Designing a minibinder against Pleurotus HRI1

The target is protein HRI1 from Pleurotus.

Target sequence: MPASISIRTGIRWIHITADSADETKWGEWSEPTDTVVLTASNGWFLDVRFLRDGGELDWAFAGRRSVKGKITKFEHMIDSRTTDAETVVDEGENMEMEDGSIVERGKMVNPATGSLMVYEEKWHEEESSGGLIIRRKGKQDVWQAIVGDYQLGLGRYQDGGFWAWQARKKDGVWQRIHATKNADPEDSHWLILANE

Starting minibinder sequence: MIQSIDLDRRDIRRSASMLRRFLEAHRAGDSSNPHIASLRIIAGDDEALIAEAEQMLAKVEANADEEEVTMRLTPTGFNFFPHVLYEASRE

This is the structural model for those sequences.
Amino acid sequence: MPASISIRTGIRWIHITADSADETKWGEWSEPTDTVVLTASNGWFLDVRFLRDGGELDWAFAGRRSVKGKITKFEHMIDSRTTDAETVVDEGENMEMEDGSIVERGKMVNPATGSLMVYEEKWHEEESSGGLIIRRKGKQDVWQAIVGDYQLGLGRYQDGGFWAWQARKKDGVWQRIHATKNADPEDSHWLILANE
Amino acid sequence: MIQSIDLDRRDIRRSASMLRRFLEAHRAGDSSNPHIASLRIIAGDDEALIAEAEQMLAKVEANADEEEVTMRLTPTGFNFFPHVLYEASRE
């Protein structure tokens, strides 16, 4: 399975009325974020989401994807919304549509309700011949990735503050598209998680 | 502050090849190879980075037959070296 770039184009949640629980009754599609996921062929990934309105960080996390049967599980090892990343439930099933887009159906905490809810996400996915993911151990947990013309970074300061950024290569030049803060690395030892 | 990154034999050899070609292209002003052009844009005309890239090349060449090497890079060098690894993997 090659390295990939996944861009979210929509999200919707199951809509339940007081009179019935109709599993086919979905809310409206919306896309409030600029969401980029970079995944290496060995399953390491970074997912960074910025709100389109105001440009603030919505959610950033990294870890490892695994597949069991038809279910894809995204293990969180660092997560902007919690310091207990291992407790996050993030799993789903992908369905390829006739137009080539991917719909992921799964369960995750809906930030608007605080509850675990059924969702569908639409993705545009591009394969890449190579990907680099590195992680810094030390005073600060930092992850960076380059896949195709996309680059992501994220980390957590010792005081708990979270930072992330997205970059794109346009006309041969890398440009930061979104960022919270840039963190200069301190003395640390970096591990190559993927280089393919 | 100094950044450390461990390379295995494949990455030692691939980075040596890419660094050598990058430095040759830098001296010649040559951006005809798209992977090299990407690195030249990132590096710009930063002479301290170019000097560090020469040291990177010497290190990986001296260790071409080793199972691994630890690269020790300045922050500026570390902002560059992952791109060397990435572009080398694309070939």

All structures and binding outcomes described here were computed rather than measured.

The first variant was Asp11Asn + Pro82Leu. Asp11, in the binder's first helix, hydrogen-bonded to target Asn195, while Pro82, in the fourth helix, only grazed target Leu132, Ile134 and Ile146. The pair was strongly favored by the calculation and became the baseline. Asn11 kept the hydrogen bond, and Leu82 packed against target Leu132 and Ile134, although binder His83 lost its contact with target Ile146. Leucine plausibly covered this hydrophobic patch better and suited a helix better than proline, but with both swaps made together, neither could be given the credit.

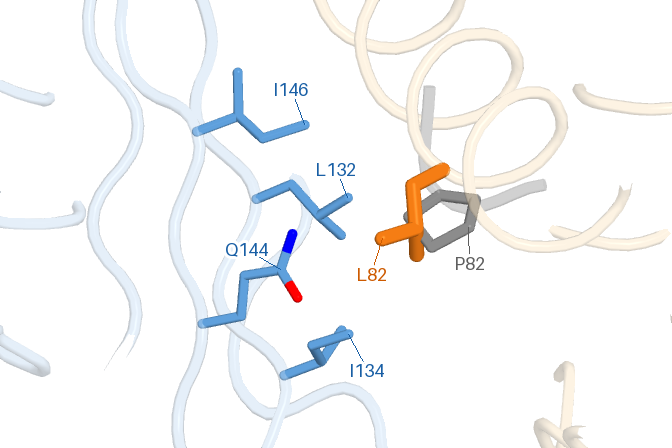
Pro82Leu beside target Leu132, Ile134, Gln144 and Ile146, with the old side chain in gray, the new one in orange and target residues in blue. These views use one predicted model apiece and draw its polar contacts as dashes; the text goes by what most predictions agree on, which may be fewer bonds.

His83Asp changed a fourth-helix residue that lay against target Trp174. The swap was predicted to strengthen binding and was carried forward. Asp83 hydrogen-bonded to Trp174, and the new model also showed a salt bridge from binder Glu87 to target Lys169 and a hydrogen bond from binder Tyr86 to target Ser128. Tryptophan's ring NH is a hydrogen-bond donor, so a small acceptor may have been a better partner for it than another ring.

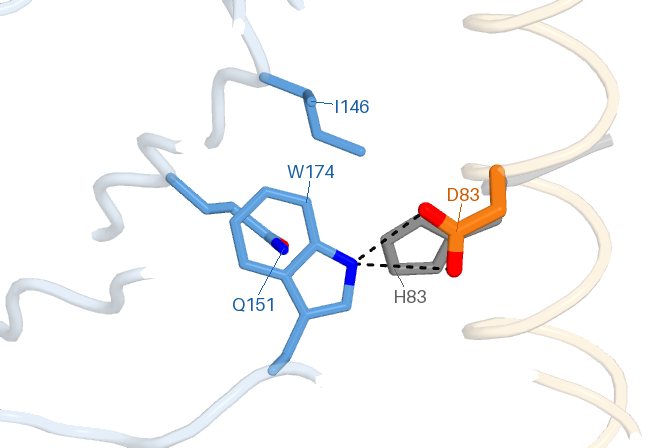
His83Asp with target Ile146, Gln151 and Trp174.

Leu82Tyr put an aromatic ring in place of the leucine resting on target Leu132 and Ile134. The predicted effect was strongly negative, and leucine stayed. Tyr82 kept those partners, reached target Gln144, Ile146 and Gln151, and hydrogen-bonded to the backbone of target Ala145. A wider reach was therefore no guarantee of a better fit. The contacts did not explain the loss, though the long, rigid ring may have crowded the site.

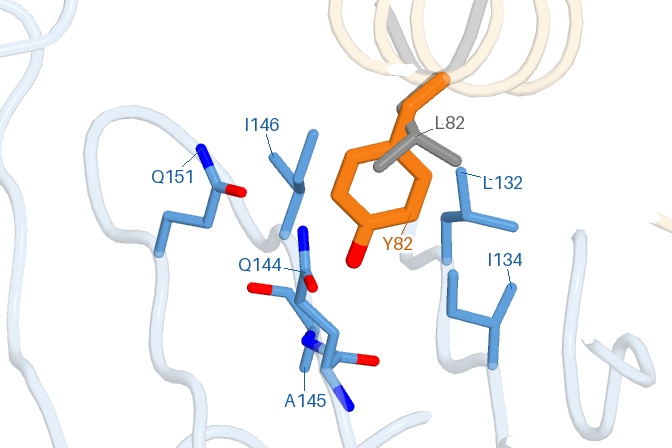
Leu82Tyr among target Leu132, Ile134, Gln144, Ala145, Ile146 and Gln151.

Tyr86Lys came next, a helical turn further along. Binder Tyr86 lay across target Gly130, Gly131, Leu132, Ile146 and Val147, and hydrogen-bonded to target Ser128 and the backbones of target Gly130 and Gly148. The calculation heavily disfavored the swap, and it was dropped. The variant could not be placed reliably on the target, so its contacts were unknown. Glycines leave the backbone exposed for a flat ring to lie on, and a flexible, charged lysine was probably a poor substitute.

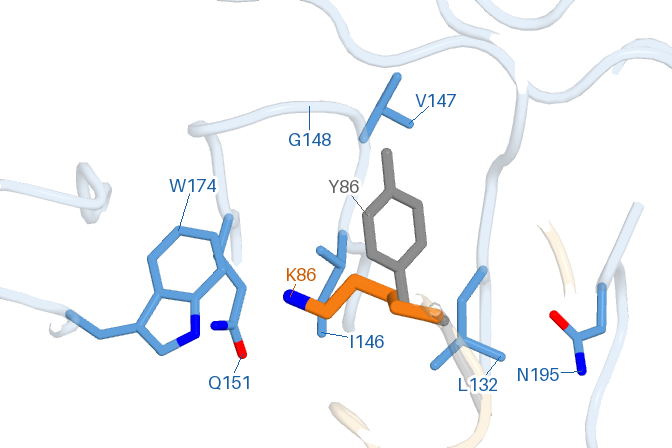
Tyr86Lys laid onto the earlier design's pose, near target Leu132, Ile146, Val147 and Gly148.

In Phe78Ile, the residue replaced was a fourth-helix phenylalanine that packed against both Ile134 and Trp190 of the target. This was predicted to weaken binding greatly, so the baseline stood. Ile78 still touched Trp190 but no longer reached Ile134. Hydrophobic character alone was apparently not enough: the position seemed to need the length and broad face of the ring to span the target's side chains.

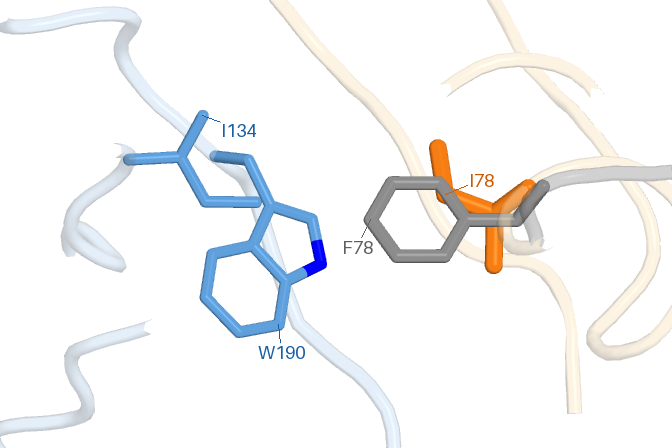
Phe78Ile next to target Ile134 and Trp190.

Glu87Ala removed the fourth-helix carboxylate that formed a salt bridge with target Lys169. The swap was predicted to be harmful and was not kept. Ala87 had no lasting contact with the target. Binder Ser38, in the second helix, picked up a hydrogen bond to Lys169, but a neutral hydroxyl presumably could not make up for the lost charge pair.

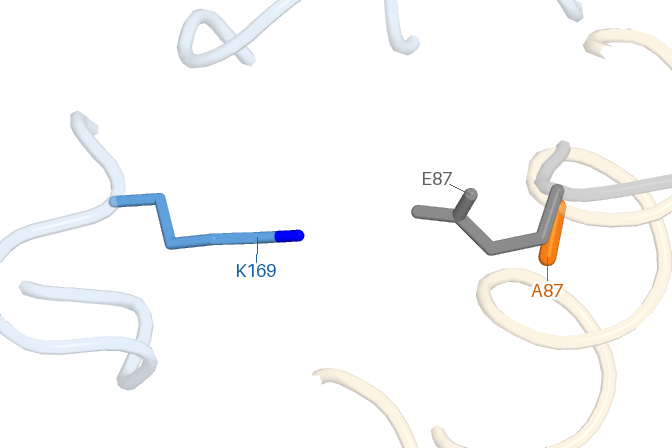
Glu87Ala and target Lys169.

Near the binder's C-terminus, Arg90Phe replaced an arginine that only brushed the target's loop residues Ser129 and Gly130. The variant was disfavored by the calculation, and arginine remained. Phe90 did settle against those residues, but binder Tyr86 lost its hydrogen bond to target Ser128, and binder Arg14 and Ser89 lost contacts with target Asn195. A ring on this small, polar loop probably gained too little to pay for the losses elsewhere.

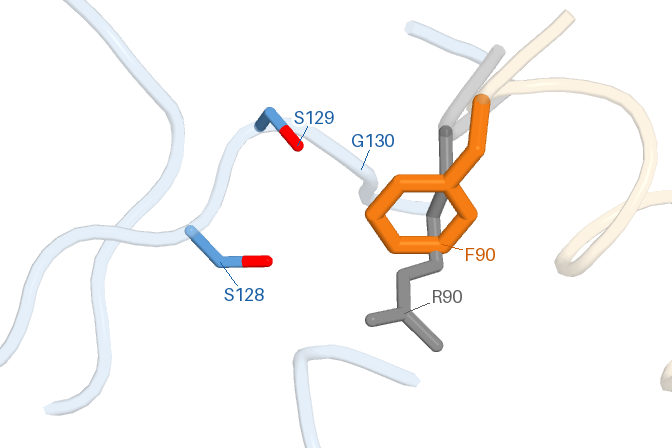
Arg90Phe by target Ser128, Ser129 and Gly130.

Tyr86His returned to the tyrosine that covered the target's glycine-rich loop and Ile146 while hydrogen-bonding to target Ser128 and nearby backbone. The predicted effect was positive, and this variant became the baseline. His86 packed on target Gly131, Ile146 and Gly148, and binder Ser89 gained a hydrogen bond to the backbone of Gly131. The gain came despite a smaller footprint at 86, a few packing losses elsewhere, and binder Arg90 sitting near the like-charged target Lys169. Unlike lysine, histidine retained a flat ring, and its smaller size may have let the end of the helix sit more snugly.

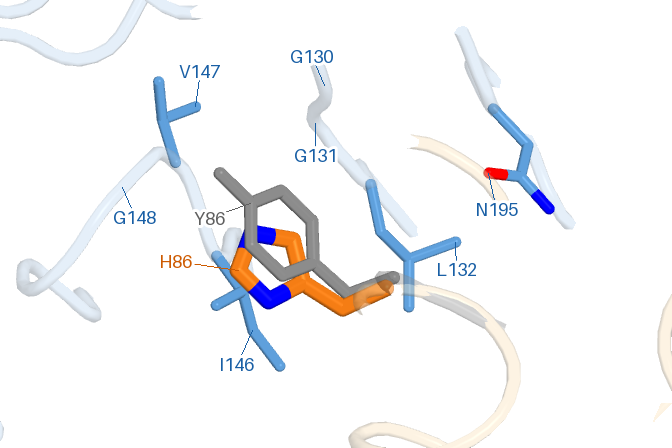
Tyr86His against target Gly130, Gly131, Leu132, Ile146, Val147 and Gly148.

Ser31Asp added a negative charge in a binder loop, where the serine had no persistent contact with the target. The swap was predicted to be harmless but no help, and the baseline was unchanged. Asp31 found no partner either, as might be expected of a residue away from the interface.

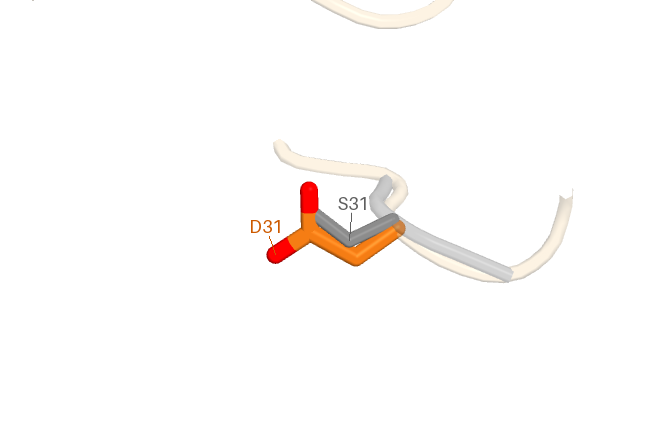
Ser31Asp, with no target residue close enough to be drawn.

Phe78Ala cut the ring between target Ile134 and Trp190 back to a methyl group. Predicted binding weakened sharply, and the swap was discarded. Ala78 touched only Trp190. Binder Leu82 now reached that tryptophan as well, but further along the helix Leu85 lost its packing on target Leu132 and Ser89 lost its hydrogen bond to target Gly131. The ring may thus have helped to position the whole helix, besides covering Ile134.

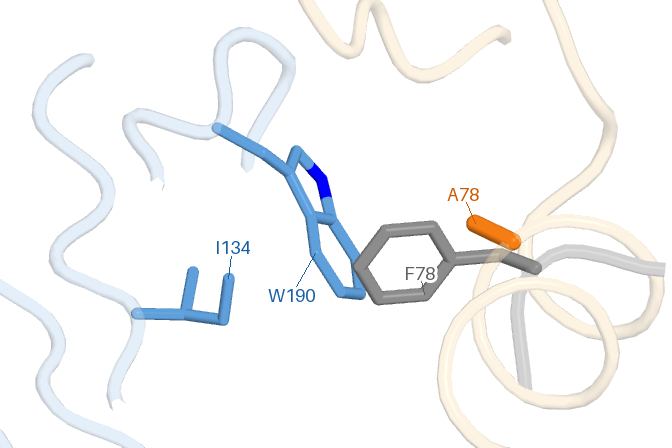
Phe78Ala with target Ile134 and Trp190.

Back in the first helix, Asn11His exchanged the amide that hydrogen-bonded to target Asn195 for an imidazole ring. The calculation favored it, and it joined the baseline. His11 gave up the hydrogen bond and instead packed against target Ile192 and Asn195, while binder Arg14 gained a hydrogen bond to Asn195. Binder Met1 and Asp6 also recovered packing on target Glu186 and Leu191, respectively. The likely benefit was a side chain large enough to reach the hydrophobic Ile192, yet polar enough to sit beside an asparagine.

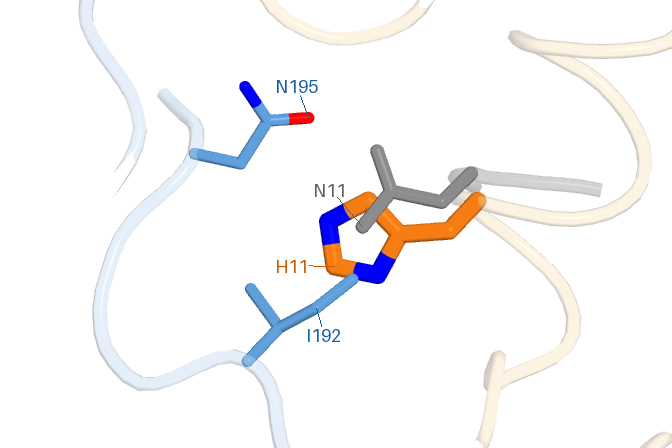
Asn11His beside target Ile192 and Asn195.

Leu85Ser altered a fourth-helix residue whose side chain packed on target Leu132 and whose backbone hydrogen-bonded to target Asn195. It was predicted to be very harmful, so leucine was retained. Ser85 hardly reached Leu132, and binder Arg14 lost a hydrogen bond to the backbone of target Glu196. A short, polar side chain probably left part of the hydrophobic patch uncovered, and serine also tends to stabilize a helix less than leucine does.

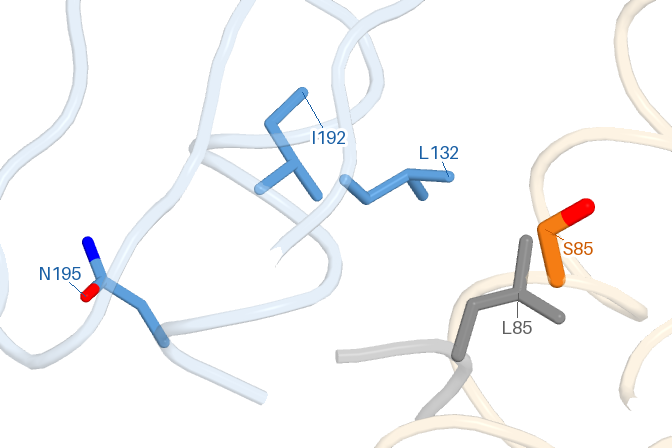
Leu85Ser near target Leu132, Ile192 and Asn195.

Asp83Tyr placed a large ring where the binder's aspartate hydrogen-bonded to target Trp174. The predicted effect was negative, and Asp83 stayed. Tyr83 packed on target Ile146 and Trp174 and hydrogen-bonded to target Gln151, and binder Arg90 gained a salt bridge with target Asp149. However, the hydrogen bond to Trp174 was gone, and binder His86 shifted from target Gly131 and Gly148 toward Val147. Both histidine and tyrosine had now fared worse than aspartate here, which suggested that a compact acceptor mattered more than added packing.

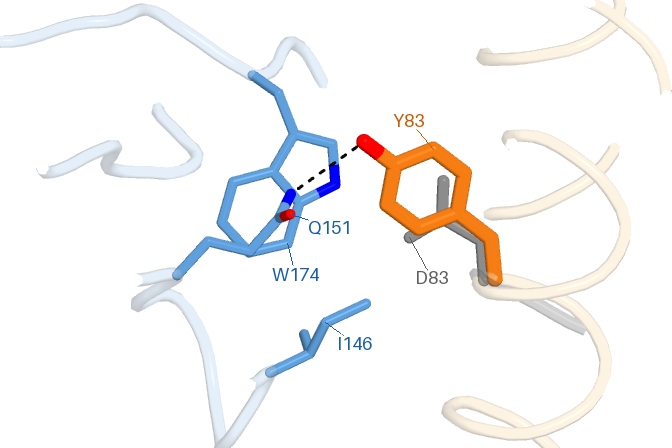
Asp83Tyr with target Ile146, Gln151 and Trp174.

Phe78Glu brought a negative charge to the position that packed on target Ile134 and Trp190. This variant was strongly disfavored by the calculation and was set aside. No dependable binding arrangement emerged, so no new contacts could be assigned. Glutamate lacked the ring, as isoleucine and alanine had, and burying its carboxylate among nonpolar side chains would probably carry a further cost in lost hydration.

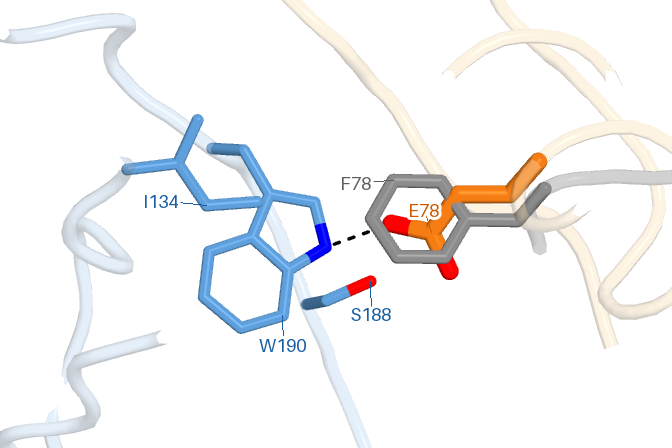
Phe78Glu near target Ile134, Ser188 and Trp190.

His11Gln replaced the first-helix ring that lay against target Ile192 and Asn195. The predicted effect was essentially neutral, and histidine remained in the baseline. Gln11 still packed on Ile192, though not on Asn195. Reaching Ile192, which the shorter asparagine had not done, thus appeared to matter more than having a ring.

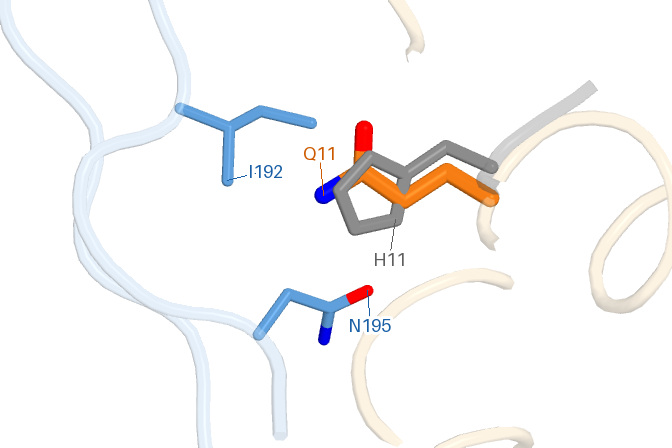
His11Gln with target Ile192 and Asn195.

Leu82Phe substituted a purely hydrophobic ring for the leucine on target Leu132 and Ile134. It was predicted to weaken binding substantially and was not adopted. Phe82 kept those contacts and spread onto target Gln144, Ala145, Ile146 and Gln151, while binder Asp6 lost a salt bridge with target Lys137. Since phenylalanine has no hydroxyl, the earlier result with tyrosine was more likely due to the ring's size and shape than to its polar tip.

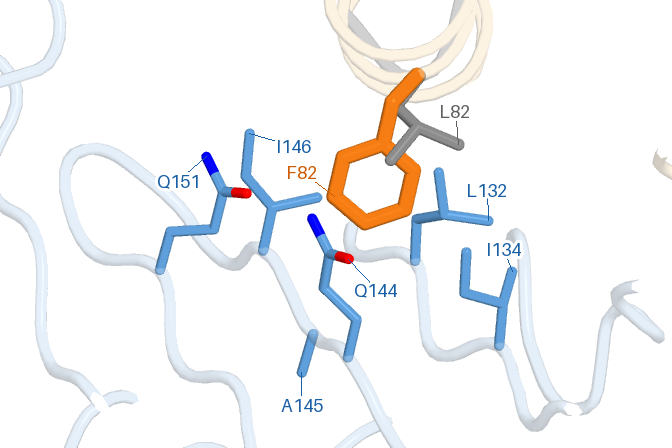
Leu82Phe among target Leu132, Ile134, Gln144, Ala145, Ile146 and Gln151.

Leu82Tyr was then tried on the current baseline, which now carried His11 and His86, with Leu82 still against target Leu132 and Ile134. Once more the calculation heavily disfavored it, and leucine was kept. Tyr82 added packing on target Gln144 and Ile146 and hydrogen bonds to the backbones of target Ala145 and Ile146. Elsewhere, binder Ser38, Leu85 and His86 lost contacts with target Lys169, Asn195 and Gly131, respectively. This was consistent with an oversized ring disturbing the fit around it.

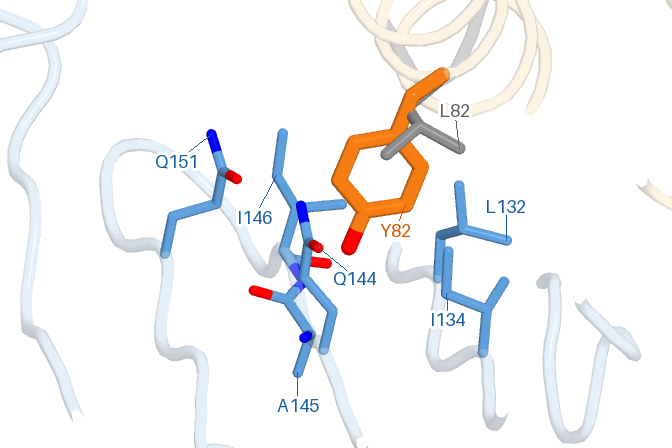
Leu82Tyr in the later baseline, with target Leu132, Ile134, Gln144, Ala145, Ile146 and Gln151.

The best design overall differed from the start by Asp11His + Pro82Leu + His83Asp + Tyr86His. It was predicted to bind far more strongly than the starting design, and its interface was modelled with confidence.

Final minibinder sequence: MIQSIDLDRRHIRRSASMLRRFLEAHRAGDSSNPHIASLRIIAGDDEALIAEAEQMLAKVEANADEEEVTMRLTPTGFNFFLDVLHEASRE

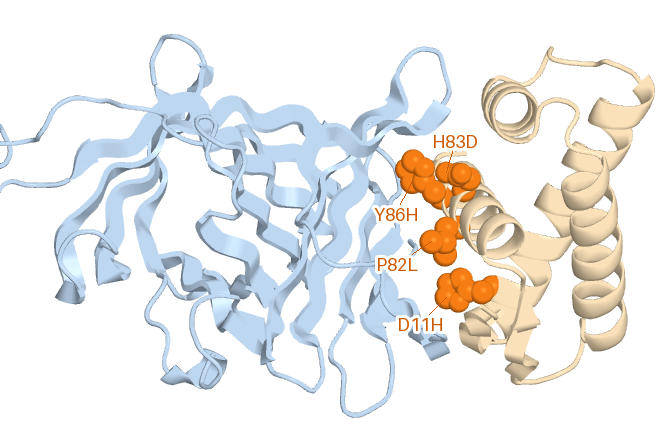
The whole final complex, with the target in pale blue, the binder in pale orange and the side chains that differ from the start as orange spheres.

Taken together, the predictions favored a binder whose fourth helix covered the hydrophobic face formed by target Leu132, Ile134 and Trp190 with side chains of well-matched size. That meant phenylalanine at binder position 78 and leucine at 82 and 85. The binder's first strand also paired with the backbone of target Ser188 and Trp190, with binder Ile5 on target Trp190 and Ile192, although no swap tested that strand.

Around this core, the predictions favored a small hydrogen-bond acceptor, aspartate, at binder position 83 for target Trp174, and glutamate at 87 for target Lys169. A flat ring suited position 86 against target Gly131, Ile146 and Gly148, with histidine ahead of tyrosine. At 11, histidine and glutamine, both polar and long enough to reach target Ile192, served about equally. The changes to avoid, by these calculations, were smaller or charged residues at 78, aromatic rings at 82 or 83, serine at 85, lysine at 86, loss of the acid at 87 and phenylalanine at 90, even where the new side chain touched more of the target.